A tyrosine set in a loop marks this site on the exo-alpha-sialidase from Methylophilaceae, with a pair of prolines and several positively charged side chains making up much of the rest. The binder is a 78-residue minibinder.

The target, possibly one domain of the enzyme: MLLAAIPAHAQDCPAALRAEARDASGVVYQFWPVRLANEVQDLVMASPAAPDQIRRVTYGGSREAGCHFQALAMAHGGDWGWHLAWSSARGVFYARMDGAAWVSSPPKRFSRNSAKQIEFSLDGPLQLRWQEEGAAETRSVSSEDEGRNWSEPLALPGN

The starting design: SSLRKEILKKASPANRKIALALFKVLDELIAESDIPELVREKGEKVIDEWIDEGVDLEDIEEIAEMYKQLILDYVKAQ

Structure prediction before any mutation:
């Protein structure tokens, strides 16, 4: 019967900078930036239904003012866990999070340029798409094995 | 331990260098911990799983720092 507090959204980041997805049981999980106790800005995920079970996703955050992240995406990976992606000044990144053991992969970098839009598609093979700042074209990578291995990035025609 | 040996056996040459760096970080964390058996168990499991998936970052110091923070967060949750 204890009240649990979820970490507040990082003050320097837009409140709308937040991704969400549902697990197989329909439970909503969210993915958003926070300032941790040592003032480092990093990304976490949790369910509002279990706010005491916060999982840290990134560990290389900054103590500098301002929002370190530009775009986030999240998708449920079925039986094994979660797909997570983010953009920062350092580039476009992807990590897997095991939904049973809560063990994350190291991040995989798909670009050294930041992006303002990132999204997953699950309509066929797992696909991550993003549009880099200053670029007209959307870039895409796909995985046939739940995010373990990815195709080379392809430029898709923009409109 | 025998798990570390299996990890090194399955790792690519590039990932072997990373695994060795992570084992060094883990040994430092074990030495500093009040719960060294749990830290060893969790720490080796994480390395095993990371090497299974393959590590695709070039910067060993960055990967090691990510690993260290992951284990420290695990310890805090205990």

All structures and outcomes here are computed predictions, and none has been measured.

At the outset, the binder's third helix, fourth helix and connecting loop meet the target's Tyr59, Pro106 and Pro107, and its acidic residues pair with the target's Arg90, Arg96, Lys108 and Arg112. Each step alters the running best, initially this design. Swaps always name binder positions.

We begin with W50Y and A64P. Trp50, in the third helix, hydrogen-bonds to the backbone of the target's Ser104 and rests on Pro106, while Ala64, in the fourth, makes no lasting contact. With both swaps in place, the binder is predicted to underperform the running best. No reliable pose emerges. Tyrosine may fail to reproduce the indole's hydrogen bond, and proline tends to break helices, but the two effects cannot be separated.

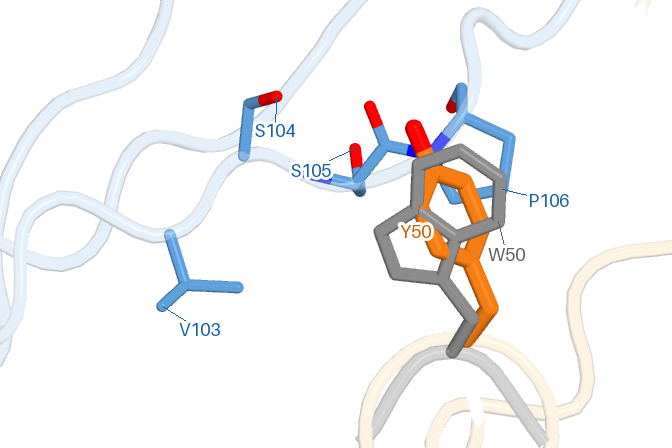
W50Y, overlaid on the earlier pose near the target's Ser104 and Pro106, with the old side chain gray, the new one orange and target residues blue. Dashes in these pictures mark polar contacts in a single prediction; some don't hold up in repeat predictions, and the text doesn't count them.

D73E lengthens a fourth-helix aspartate that only grazes the target's Arg56 and Tyr59. Think of it as a predicted downgrade to binding. The variant has no dependable placement, and such faint contacts do little to explain why.

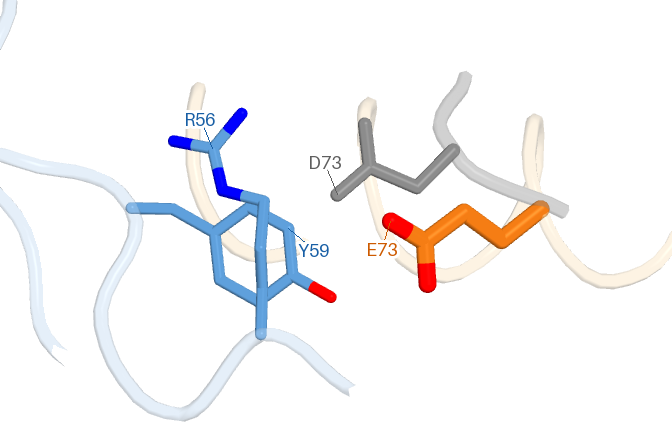
D73E beside the target's Arg56 and Tyr59.

L70V shortens a leucine of the same helix, which brushes the target's Tyr59 and Ser104. The modelled interface after this swap is plausibly less stable. Its pose is uncertain; valine has less reach and suits helices less well, and either could matter.

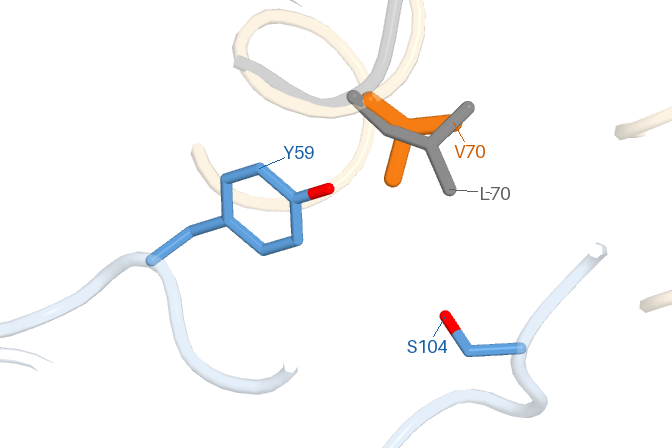
L70V, overlaid on the earlier pose near the target's Tyr59 and Ser104.

Met66, also in the fourth helix, lies against the target's Tyr59, Pro106 and Pro107. If we introduce M66L, the prediction is looser binding. No convincing pose forms, perhaps because branched leucine cannot follow these rings as flexible methionine does.

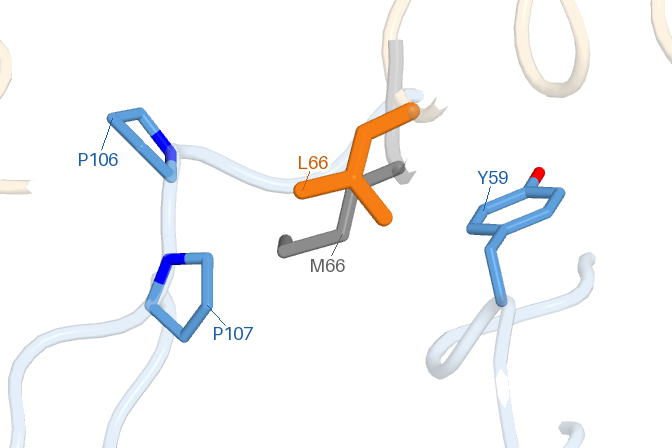
M66L with the target's Tyr59, Pro106 and Pro107.

Q69N trims a fourth-helix glutamine that leans on the target's Tyr59. With it in place, the binder roughly matches the running best in predicted binding. Asn69 keeps that contact and hydrogen-bonds to Tyr59's backbone, while the binder's Val46 meets the target's Val103. These gains bring no clear benefit, so the starting design remains the running best.

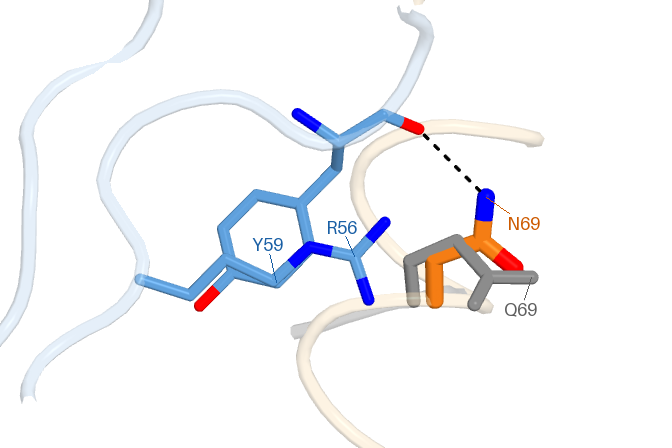
Q69N near the target's Arg56 and Tyr59.

E53F replaces a third-helix glutamate that forms a salt bridge with the target's Arg96. Think of it as a large upgrade to predicted binding. Phe53 nestles among the target's Tyr94, Arg96, Ser105, Pro106, Lys108, Gly147 and Arg148. Arginine and lysine have long carbon stems as well as charged tips, so an aromatic ring probably gains more from this pocket than the ion pair did. Elsewhere, the binder's Val46 reaches Val103, its Asp52 pairs with Arg148, and its Gly54 backbone hydrogen-bonds to Lys108. E53F is carried forward.

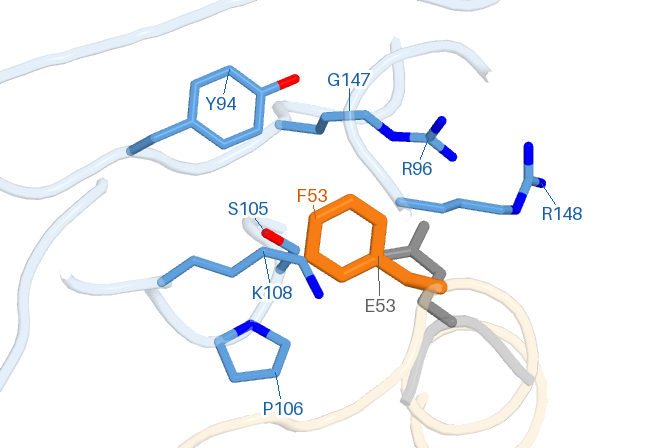
E53F among the target's Tyr94, Arg96, Ser105, Pro106, Lys108, Gly147 and Arg148.

D56Q neutralizes a loop aspartate that lies against the target's Lys108 and forms a salt bridge with it. The computed interface is plausibly less stable. Gln56 still touches Lys108 and adds a hydrogen bond to the backbone of the target's Arg109, which apparently does not repay the lost charge pairing.

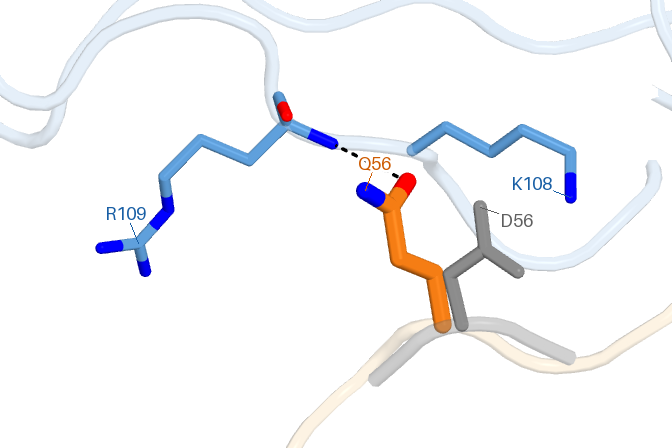
D56Q beside the target's Lys108 and Arg109.

Asp52, in the third helix, now forms a salt bridge with the target's Arg148. If we introduce D52Y, we expect much looser binding. The model finds no trustworthy pose. Losing the charge is a likely cause, though tyrosine's bulk may contribute.

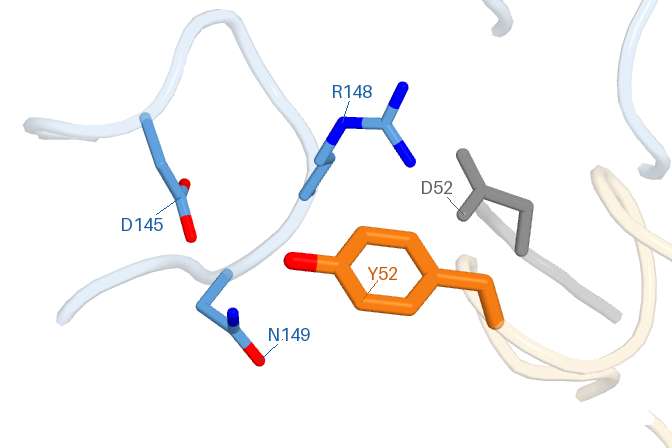
D52Y near the target's Asp145, Arg148 and Asn149.

The next step combines D52L and L70E, replacing that same aspartate and the leucine that now sits against the target's Tyr59 and Val103. With both in place, the binder is predicted to fall far short of the running best. Again the pose is unresolved. One swap removes a salt bridge and the other puts charge on a hydrophobic contact, so either could be responsible.

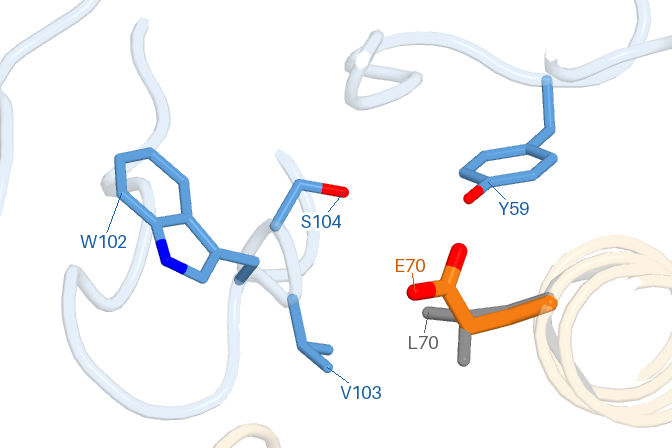
L70E, overlaid on the earlier pose near the target's Tyr59, Trp102, Val103 and Ser104.

D56Y and Q69I together replace the binder's partner for Lys108 and its glutamine on Tyr59. Think of the pair as a downgrade to modelled binding. The binder adopts a different pose: Tyr56 meets the target's Val40 and Gly61 and makes a backbone-to-backbone hydrogen bond with Tyr59, while Ile69 only skims the target's Ala101 and Val103. Losing the Lys108 salt bridge may help release the original pose, but neither swap is isolated.

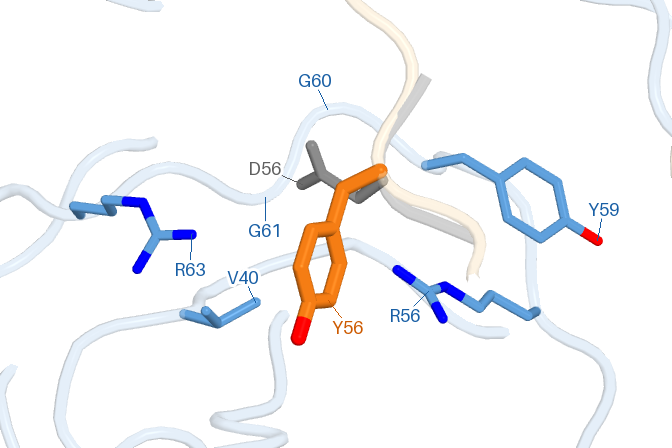
D56Y with the target's Val40, Tyr59 and Gly61, the old binder overlaid on the new pose.

V55I and Q69E alter a loop valine resting on the target's Pro106 and, again, the glutamine on Tyr59. The predicted interface after these swaps is plausibly more stable. Ile55 makes only light contact with Pro106. Glu69 stays on Tyr59, lies along the target's Arg56 in a salt bridge, and hydrogen-bonds to the backbone of its Gly60. The added charge pairing is an attractive explanation, although the gain belongs to the two swaps jointly. Both are carried forward.

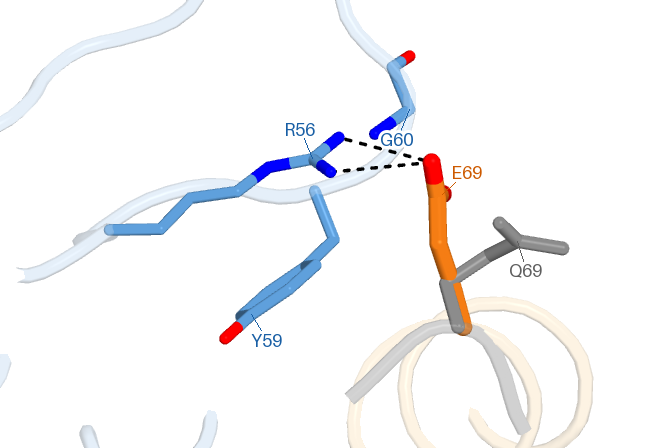
Q69E with the target's Arg56, Tyr59 and Gly60.

L70E now comes alone, replacing the leucine against the target's Tyr59 and Val103. If we introduce it, the model gives much looser binding. No pose is well supported. A carboxylate is probably costly to shield from water here, and this swap could have been enough to account for its earlier result with D52L.

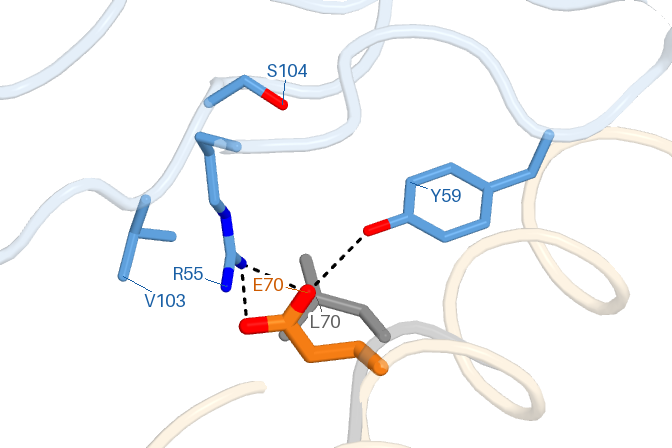
L70E near the target's Arg55, Tyr59, Val103 and Ser104.

E62Q turns the fourth-helix glutamate paired with the target's Arg90 into an amide. With it in place, the binder is expected to underperform the running best. Gln62 holds no lasting contact. Because the two side chains are nearly the same shape, the charge is probably what counts.

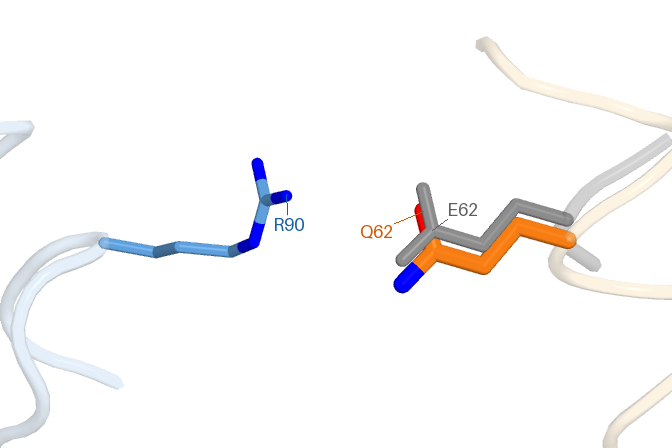
E62Q and the target's Arg90.

L70H returns to the leucine on the target's Tyr59 and Val103. Think of it as a large downgrade to predicted binding. His70 touches Tyr59 and even hydrogen-bonds to it, but no longer meets Val103. Taken with valine and glutamate, this suggests that the position needs both leucine's reach and its nonpolar surface.

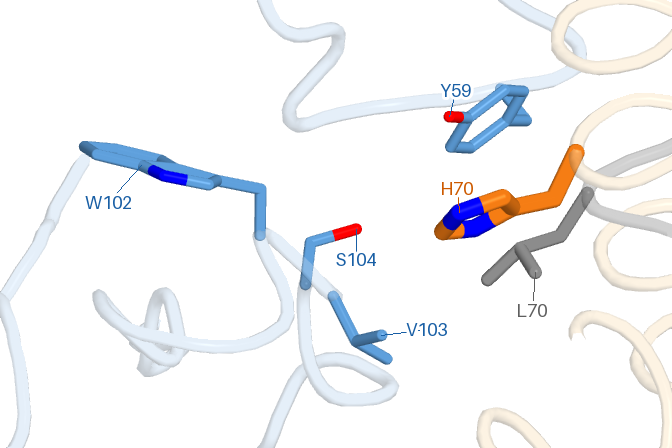
L70H near the target's Tyr59, Trp102, Val103 and Ser104.

E62L puts a hydrophobic side chain in place of the glutamate paired with the target's Arg90. The modelled interface is plausibly far less stable. Leu62 finds no steady partner, and the binder's Trp50 loses contact with the target's Ser105. Like glutamine, leucine forfeits the salt bridge, and it may fare worse because it is also ill suited to polar surroundings.

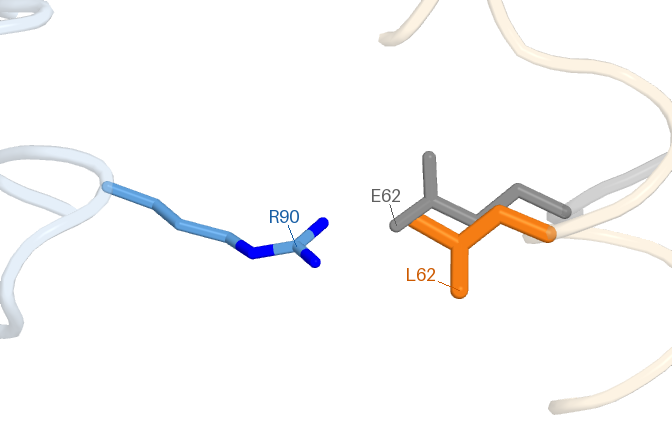
E62L and the target's Arg90.

Glu49, in the third helix, lies close to the like-charged Asp98 of the target. If we introduce E49F, the prediction is tighter binding. Phe49 lies against the target's Asp98, Val103 and Ser105, although the binder's Phe53 gives up its contact with Pro106. The swap probably both relieves repulsion and covers more surface, and it is kept.

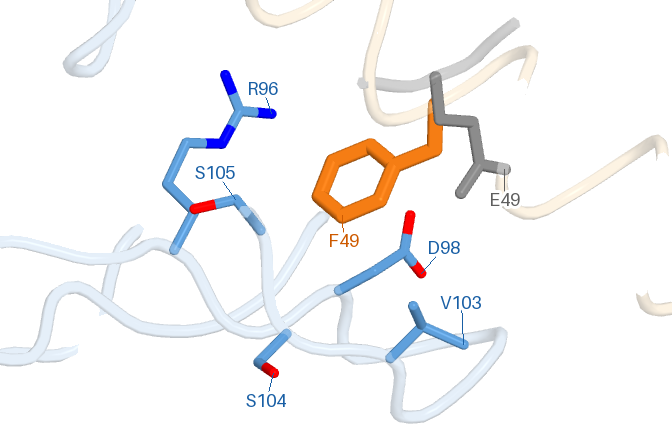
E49F with the target's Asp98, Val103 and Ser105.

The best design overall therefore carries E49F, E53F, V55I and Q69E. It is predicted to bind far better than the start, with a confidently modelled interface.

Its sequence: SSLRKEILKKASPANRKIALALFKVLDELIAESDIPELVREKGEKVIDFWIDFGIDLEDIEEIAEMYKELILDYVKAQ

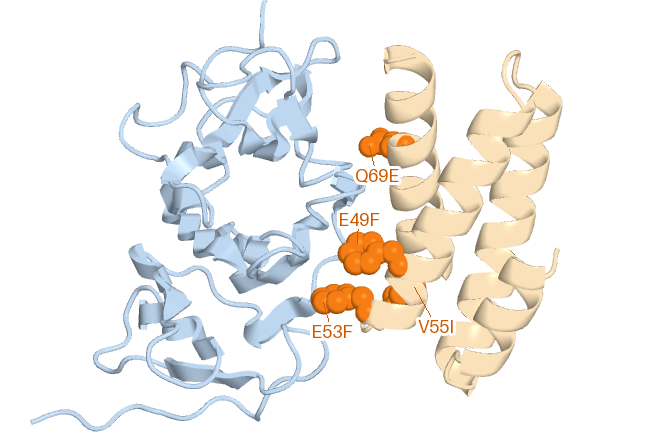
The final complex, with the target pale blue, the binder pale orange and the side chains that differ from the start as orange spheres.

For this target, the predictions favor an aromatic and hydrophobic center bordered by well-placed acids. The binder's Phe53 fills the pocket around the target's Tyr94, Arg96 and Arg148, and its Phe49 covers Val103 and Ser105. Trp50 bonds to the target's Ser104 backbone and, with Ile55, Leu57 and Met66, covers the two prolines, while Leu70 meets the target's Tyr59. Around these, the predictions favor carboxylates at binder positions 52, 56 and 62, facing Arg148, Lys108 and Arg90, and the final model pairs both Glu69 and Asp73 with the target's Arg56.

They argue against neutralizing the acids at 52, 56 and 62, placing an acid beside the target's Asp98, or making position 70 shorter or polar. Even conservative swaps at 66 and 73 are disfavored. A new hydrogen bond does not guarantee better predicted binding, and a salt bridge can be worth trading where, as at position 53, a ring can fill the pocket instead.